Tuning an antibody Fv against a BetR domain-containing protein

The target is a BetR domain-containing protein from Micrococcales, possibly just one domain of it. Its site is a mostly helical surface where arginines lie among hydrophobic side chains.

Target sequence: MDKNRVTKQIARRVSSAIADRGFDVQSVAQAADITTPDLTDRLQGRVEFEVDVLVRVGGFMRFPVTRFMEVAA

Starting Fv: VH: QVQLQETGGGLVQPGGSMKISCVTSGFTSDFYFISWVRQSPGKGLEWVAEIIIYSSGGTTYYAPSVKGRFTVSRDDSQNMVYLQMNNLRAEDTGIYYCAQGDSDYFAMEYWGQGTTVTVSS VL: DIVLTQTPLTLPVSPGQRATISCRASQSLSSSGISGLNWYQQKPGQPPKLLVHAASNLASGVPARFSGSGSGTDFTLTIHPVEPEDFATYYCQQSYQIPLTFGGGTKLEIK

Here is the predicted structure of the unmutated complex.
């Protein structure tokens, strides 16, 4: 699976989790210790999520990081 | 083997301050959380505060009942997590546990034996 | 805050029988196929011990006679068969949103 496809899958999963849980993007960005524009770039698949950012996002949302990183067949 | 031990509990007057500690051993993950949970006969088990620890930092959360009065901090060089408790009230009395878990499951897998904090005149 | 209501408060059973403990949440604890509901056992003078995480996953070293089930607002811990060492207090706990909250407990007693 190429890098761009994996990056966009992770972005969709994080975006879905934010929407499902009802968090606003600003709160998630603050918890991830990045700016809102930087989080938006990652949510849109333009920039790869760093592992540390995924960990902070998942912790804030009480959402397992391994669910973000699962690769679809 | 993961082991946690709380220390620093005791008797304190209302309005006073106390710092309790959680020392950890045997856990080598660079991503985990430590939660403080207290237990009393009147309120049962109550989550108090948490720090999520990762390679470049930590993020803290607090229960509404303690926000602004309690602060979680850490000293990675000593494998210590602290709970600074200020402006203590009678309702803060209880057994304080530190508990540790993997942030992939958000369950408190390992628990210390607890330290008793008594807030009384 | 999410309120967790456990029933019954006290559950008398004989060893060898089935014990069923219920936890009801004031709002759904399930999102994207994940249920943020954990179960703990506590014996007098001891800290809680994790039994089940994510509603149905047994923690390491927990005997197979324990099982968790449920989703949404309704969750169940089942012990079958009950063994003498299982007489204790059981708590559900939600890890769905901050602040984290616990149920009031169910005391499993010898009948």
């Amino acid at each position: 699976m190429d890098k761009n496809r994996v990056t966009k899958q992770i972005a969709r999963r994080v975006s879905s989790a934010i929407a499902d849980r009802g968090f606003d993007v600003q709160s998630v960005a603050q918890a991830a210790d990045i700016t809102t524009p930087d989080l938006t770039d990652r949510l849109q698949g333009r920039v790869e999520f760093e592992v540390d950012v995924l960990v902070r996002v998942g912790g804030f949302m009480r959402f397992p990081v391994t669910r973000f990183m699962e690769v679809a067949a | 083997q993961v082991q946690l031990q709380e220390t620093g509990g005791g008797l304190v007057q209302p309005g006073g301050s106390m710092k309790i500690s959680c020392v950890t051993s045997g856990f080598t993950s660079d991503f985990y959380f430590i939660s403080w949970v207290r237990q009393s006969p009147g309120k049962g088990l109550e989550w108090v505060a948490e720090i999520i620890i990762y390679s470049s930092g930590g993020t803290t959360y607090y229960a509404p009942s303690v926000k602004g009065r309690f602060t979680v901090s850490r000293d990675d060089s000593q494998n210590m997590v602290y709970l600074q408790m200020n402006n203590l009230r009678a309702e803060d009395t209880g057994i304080y546990y530190c508990a540790q878990g993997d942030s992939d499951y958000f369950a408190m897998e390992y628990w210390g034996q607890g330290t008793t904090v008594t807030v009384s005149s | 805050d999410i309120v967790l209501t456990q029933t019954p408060l006290t559950l008398p059973v004989s060893p060898g029988q089935r014990a069923t403990i219920s936890c009801r949440a004031s709002q759904s604890l399930s999102s994207s196929g994940i249920s943020g509901l954990n179960w703990y056992q506590q014996k007098p003078g001891q800290p809680p011990k994790l039994l089940v995480h994510a509603a149905s996953n047994l923690a390491s070293g927990v005997p197979a006679r324990f099982s968790g089930s449920g989703s949404g607002t309704d969750f169940t811990l089942t012990i079958h068969p009950v063994e003498p060492e299982d007489f204790a207090t059981y708590y559900c706990q939600q890890s769905y949103q901050i602040p984290l909250t616990f149920g009031g407990g169910t005391k499993l007693e010898i009948k």

All structures and outcomes here are computed, so statements about binding describe predicted interface quality, untested by experiment. Numbering is sequential along each chain. Binder residues carry HC (heavy chain) or LC (light chain), and unprefixed residues belong to the target.

1. LC Y96F removes the hydroxyl from a CDR-L3 tyrosine that rests against Arg21 and hydrogen-bonds to it through the binder's backbone. The replacement appears to have essentially no effect on predicted binding and is not kept. The phenylalanine only grazes Arg21, Met61 and Arg62, though new HC contacts with Val51 and Val65 may compensate.

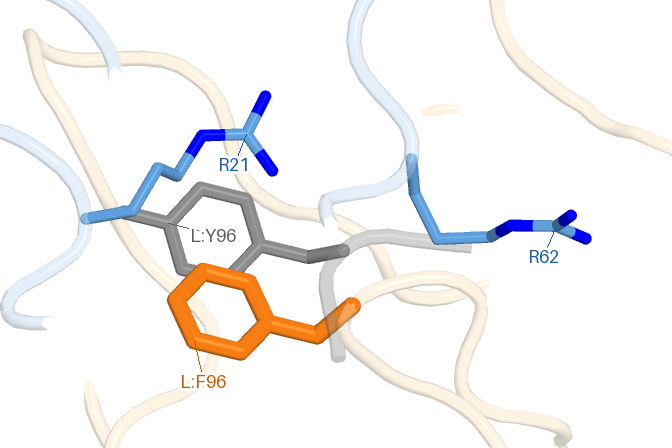
LC Y96F, with the old side chain gray, the new one orange, and target Arg21 and Arg62 blue. The close-ups each come from a single predicted structure, whose polar contacts are dashed; some don't hold up in repeat predictions, and the text doesn't count them.

2. LC S31D puts a negative charge on CDR-L1, where serine brushes Asp20 and Arg21. This binder roughly matches the best design so far in the prediction, so serine stays. The aspartate forms a salt bridge with Arg21, a gain perhaps offset by the like charge of nearby Asp20.

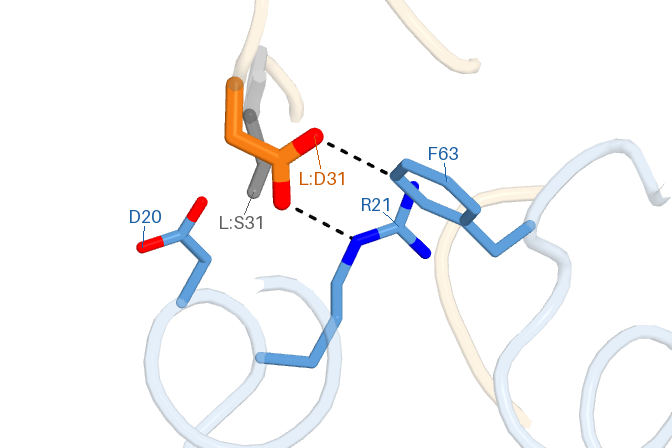
LC S31D beside target Asp20, Arg21 and Phe63.

3. HC S56G removes a CDR-H2 side chain that hardly reaches Arg56. It seems to enhance predicted affinity and is carried forward. Glycine makes no lasting contact itself, but HC Phe31 now reaches Val65 and Thr66, and HC Tyr54 reaches Val51. The extra backbone freedom may let the heavy chain settle better.

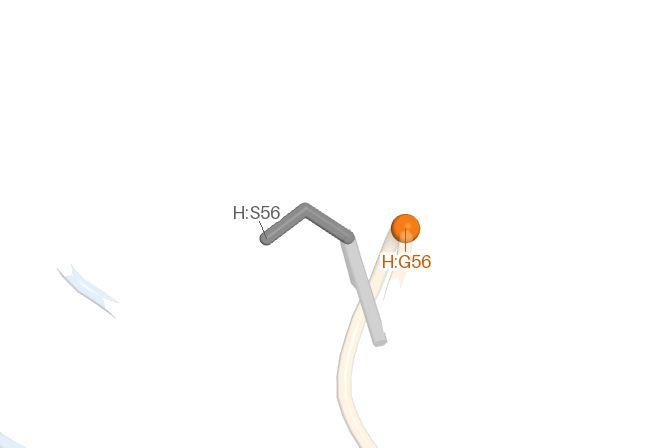
HC S56G, with the old binder laid onto the new pose.

4. LC S31N lengthens a serine that now hydrogen-bonds to Asp20 and leans on Arg21. The variant is expected to bind less tightly than the best design so far and is dropped. Asparagine still meets both residues, but LC Gln97 loses Phe23, and HC Phe31 loses Val65 and Thr66. Accommodating the larger group probably shifts the wider interface.

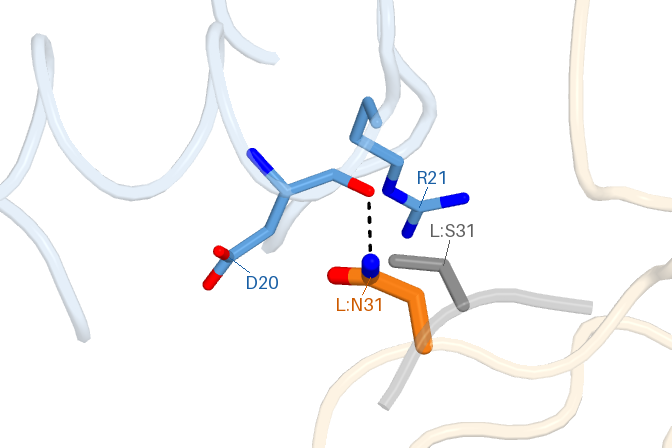
LC S31N beside target Asp20 and Arg21.

5. LC S31G strips the side chain from that same serine next to Asp20 and Arg21. With it present, the binder's hold is predicted to tighten, and it is kept. The glycine backbone hydrogen-bonds to Arg21, the LC Ser32 backbone bonds to Arg67, and LC Ile34 gains Phe63 and Arg67. A close loop fit seems to matter more here than any side-chain bond.

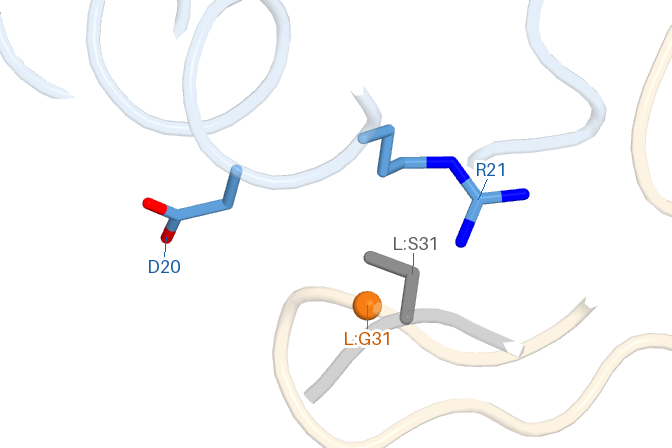
LC S31G with target Asp20 and Arg21.

6. HC Y54W enlarges a CDR-H2 ring lying across Val51, Asp52 and Val55. Computed affinity decreases relative to the best design so far, so tyrosine stays. Tryptophan covers the same residues, but HC Ile52 loses Val55 and LC Ile98 loses its backbone hydrogen bond with Phe60. The bigger ring may tilt the Fv.

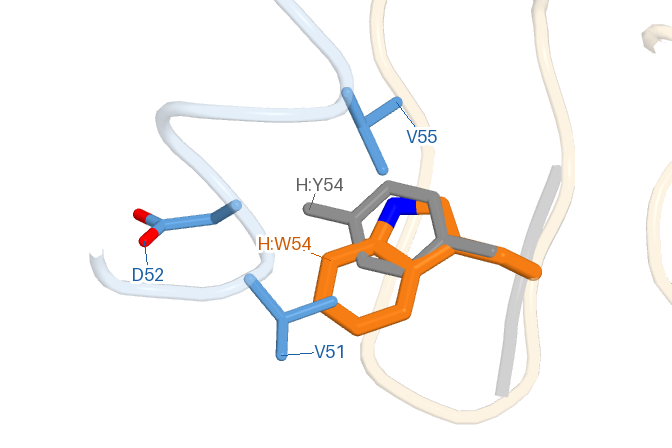
HC Y54W against target Val51, Asp52 and Val55.

7. LC G31F adds an aromatic ring to the glycine whose backbone bonds to Arg21. It appears to impair predicted binding severely and is discarded. The ring touches Asp20, Arg21 and Phe63, yet LC Gln97 leaves Phe23 and the LC Ile98 backbone bond breaks. Bulk here probably pushes CDR-L3 out of position.

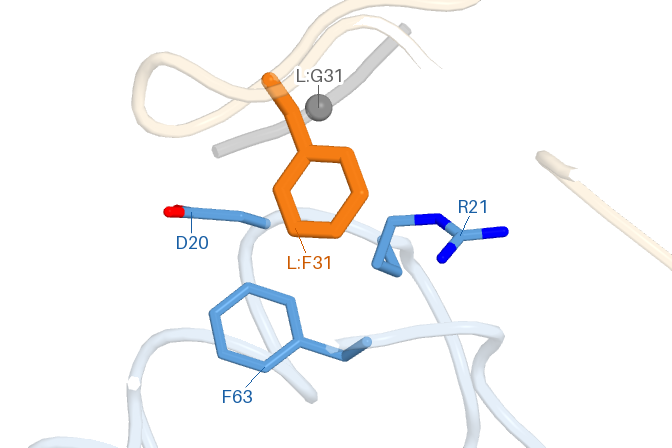
LC G31F with target Asp20, Arg21 and Phe63.

8. LC S32T adds a methyl to a CDR-L1 serine that lies against Phe63 and bonds through its backbone to Arg67. This binder is predicted to fall far short of the best design so far and is dropped. Threonine hydrogen-bonds to Asp20 and Arg21, but the backbone bonds of LC Gly31 and LC Ile98 disappear. A branched side chain may distort this closely fitted loop.

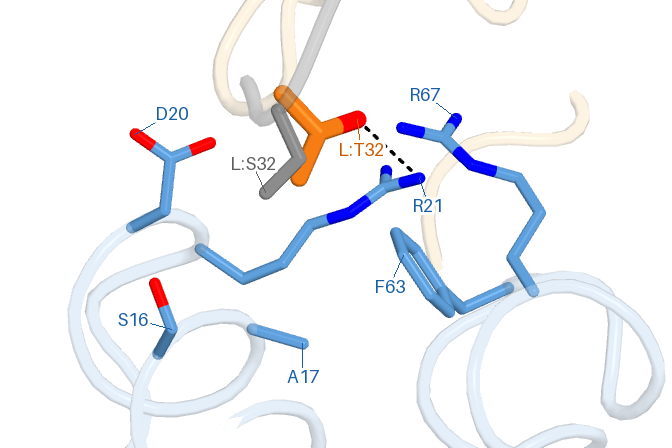
LC S32T among target Asp20, Arg21, Phe63 and Arg67.

9. LC I98W replaces the CDR-L3 isoleucine that contacts Phe60 and Arg62 and bonds backbone to backbone with Phe60. It seems to diminish predicted affinity sharply and is not kept. Tryptophan still touches Arg62 and finds another hydrogen bond to the Phe60 backbone, but the original pairing and the packing against Phe60 are gone. The indole is probably too large for that arrangement.

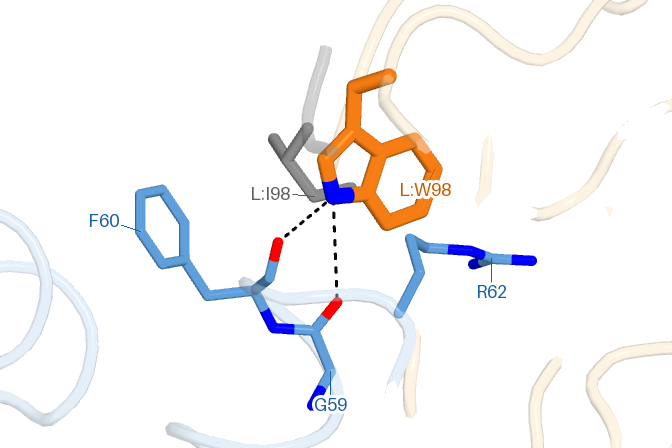
LC I98W beside target Gly59, Phe60 and Arg62.

10. LC Y96F returns on the design carrying both new glycines, where the tyrosine rests on Arg21 and hydrogen-bonds with it through both backbone and side chain. By the prediction, this variant should bind more tightly than the best design so far, and it is carried forward. Phenylalanine gives up those bonds and nestles against Arg21 and Phe23. Since this replacement is neutral in step 1, the glycines may have positioned the ring to use that surface.

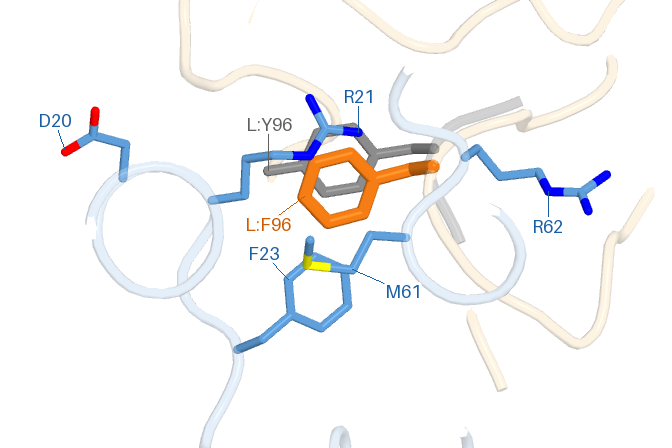
LC Y96F among target Asp20, Arg21, Phe23, Met61 and Arg62.

11. HC S103T adds a methyl to a CDR-H3 serine that skims Pro64. With it in place, the binder's grip is expected to hold about steady, and serine is retained. Threonine also only skims Pro64, which suggests the position is too peripheral for a small change to matter.

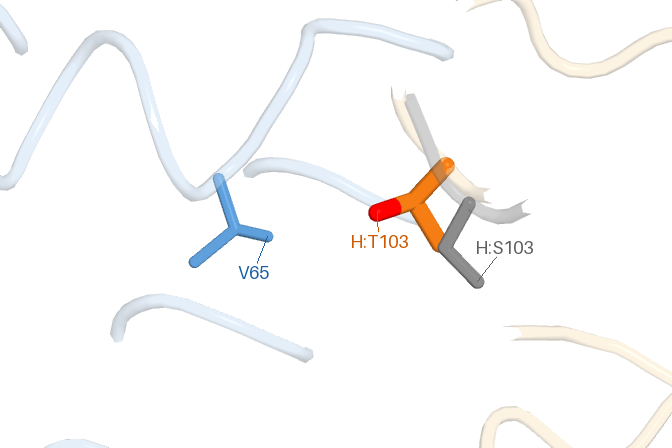
HC S103T near target Val65.

12. LC I34V shortens a CDR-L1 isoleucine seated on Phe63 and Pro64. Modelled affinity decreases relative to the best design so far, so isoleucine stays. Valine loses both contacts and merely brushes Arg67, while LC Ser32 loses its hydrogen bond to Asp20. The longer side chain is apparently needed to reach this hydrophobic patch.

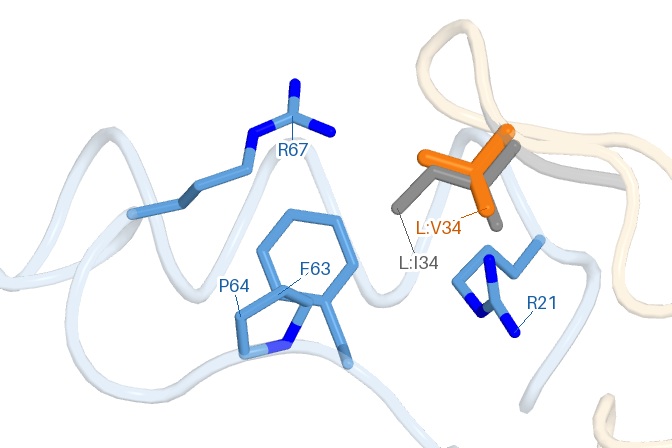
LC I34V with target Arg21, Phe63, Pro64 and Arg67.

13. HC F33Y adds a hydroxyl to a CDR-H1 phenylalanine that makes no consistent target contact. It appears to impair predicted binding greatly and is dropped. Tyrosine makes no such contact either, yet LC Phe96 loses Phe23 and LC Ile98 loses Phe60. The local contacts do not explain this result.

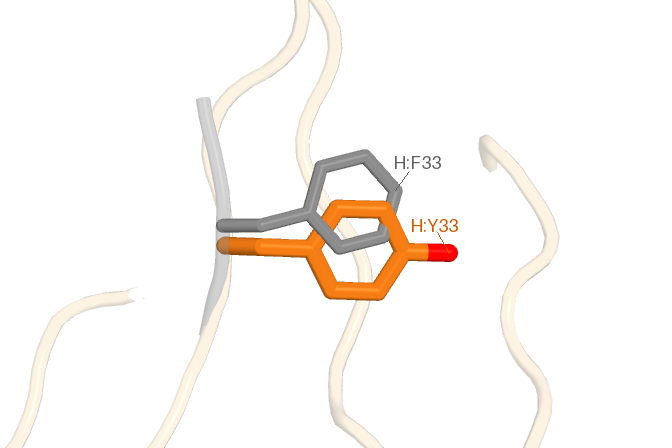
HC F33Y, with no target residue close enough to draw.

14. HC F31L exchanges a CDR-H1 ring touching Val55 and Val65 for an aliphatic side chain. The binder is predicted to roughly match the best design so far, which stays unchanged. Leucine keeps only Val65. That may suffice because HC Ile52 and HC Tyr54 also cover Val55.

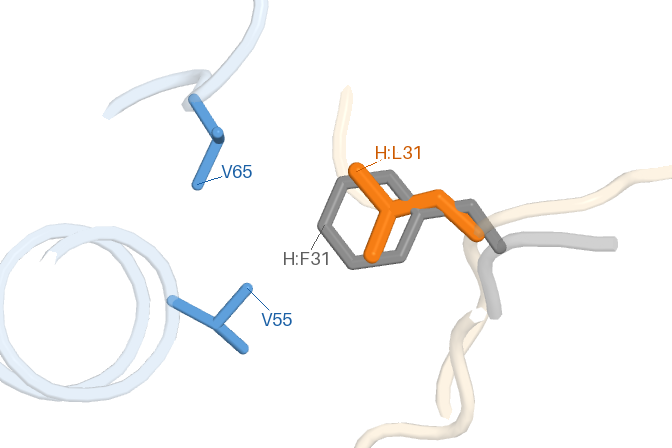
HC F31L beside target Val55 and Val65.

15. LC I98Y puts a phenol in place of the isoleucine that touches Arg62 and pairs with the Phe60 backbone. It seems to diminish computed affinity steeply and is discarded. Tyrosine contacts Gly59, Phe60 and Arg62 and even hydrogen-bonds to Arg62. As with tryptophan, however, the backbone pairing is lost, and the new contacts apparently cannot make up for it.

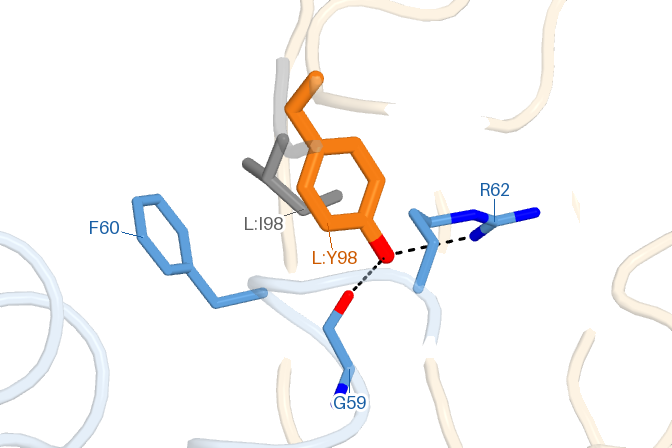
LC I98Y with target Gly59, Phe60 and Arg62.

16. LC I98L keeps the size of that isoleucine against Phe60 and Arg62 but moves its branch point. The variant is expected to bind less tightly than the best design so far and is not kept. Leucine retains only Arg62, and CDR-L3 also lets go of Phe23. Leucine, tyrosine and tryptophan all lose the backbone pairing, so isoleucine's branching close to the main chain may help shape the loop.

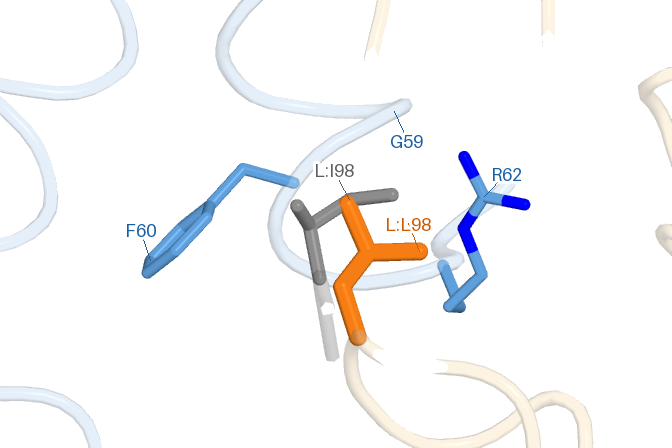
LC I98L near target Gly59, Phe60 and Arg62.

17. HC F106Q swaps a CDR-H3 ring lying over Gly59, Arg62 and Phe63 for a polar amide. With it present, the binder's hold is predicted to loosen drastically, so phenylalanine stays. Glutamine finds no stable contact. Because Gly59 has no side chain, it probably leaves a shallow hollow that a flat ring fills much better than a flexible polar group.

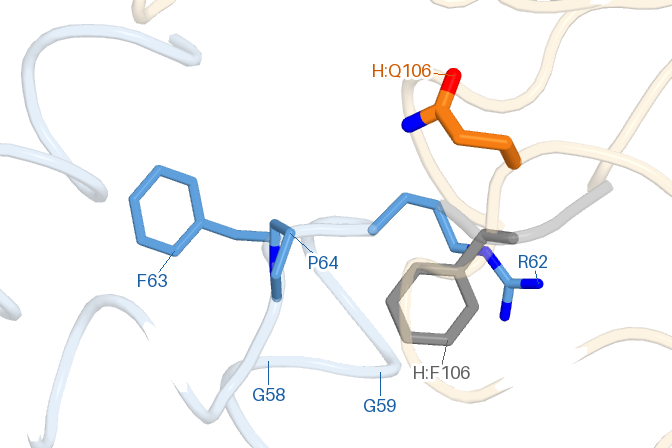
HC F106Q among target Gly58, Gly59, Arg62, Phe63 and Pro64.

The best design overall combines HC S56G with LC S31G/Y96F. It is predicted to bind far better than the starting Fv, and its interface is modelled with confidence.

Final Fv: VH: QVQLQETGGGLVQPGGSMKISCVTSGFTSDFYFISWVRQSPGKGLEWVAEIIIYSGGGTTYYAPSVKGRFTVSRDDSQNMVYLQMNNLRAEDTGIYYCAQGDSDYFAMEYWGQGTTVTVSS VL: DIVLTQTPLTLPVSPGQRATISCRASQSLSGSGISGLNWYQQKPGQPPKLLVHAASNLASGVPARFSGSGSGTDFTLTIHPVEPEDFATYYCQQSFQIPLTFGGGTKLEIK

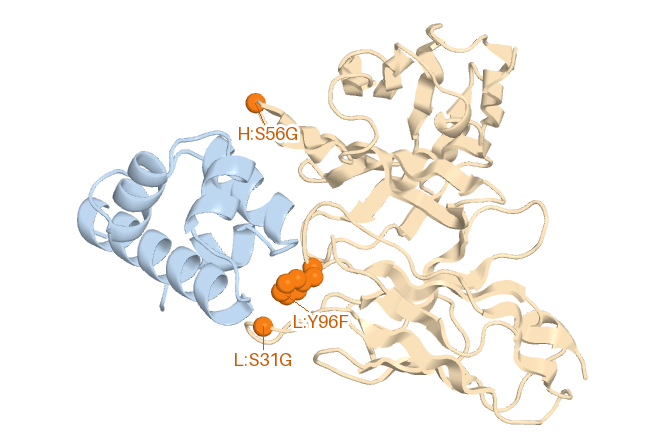
The final complex, with the target pale blue, the binder pale orange and the replaced side chains as orange spheres.

The predictions favor a binder that covers the stretch from Gly59 to Pro64 with well-fitted hydrophobic side chains: phenylalanine at HC 106 and isoleucine at LC 34 and LC 98. On the flanks, they prefer tyrosine to tryptophan at HC 54, over Val51 and Val55, and accept either phenylalanine or leucine at HC 31. Polar contacts include LC Ser32 with Asp20 and a salt bridge from HC Glu50 to Arg62, although no step tests the latter.

They also favor glycine at HC 56 and LC 31 and, with those in place, phenylalanine at LC 96 against Arg21 and Phe23. They disfavor bulk at LC 31, branching at LC 32, a hydroxyl on HC Phe33 and a polar amide at HC 106. In particular, they favor preserving the backbone hydrogen bond between LC Ile98 and Phe60: every replacement that breaks it is predicted to weaken binding, whatever new contacts it brings.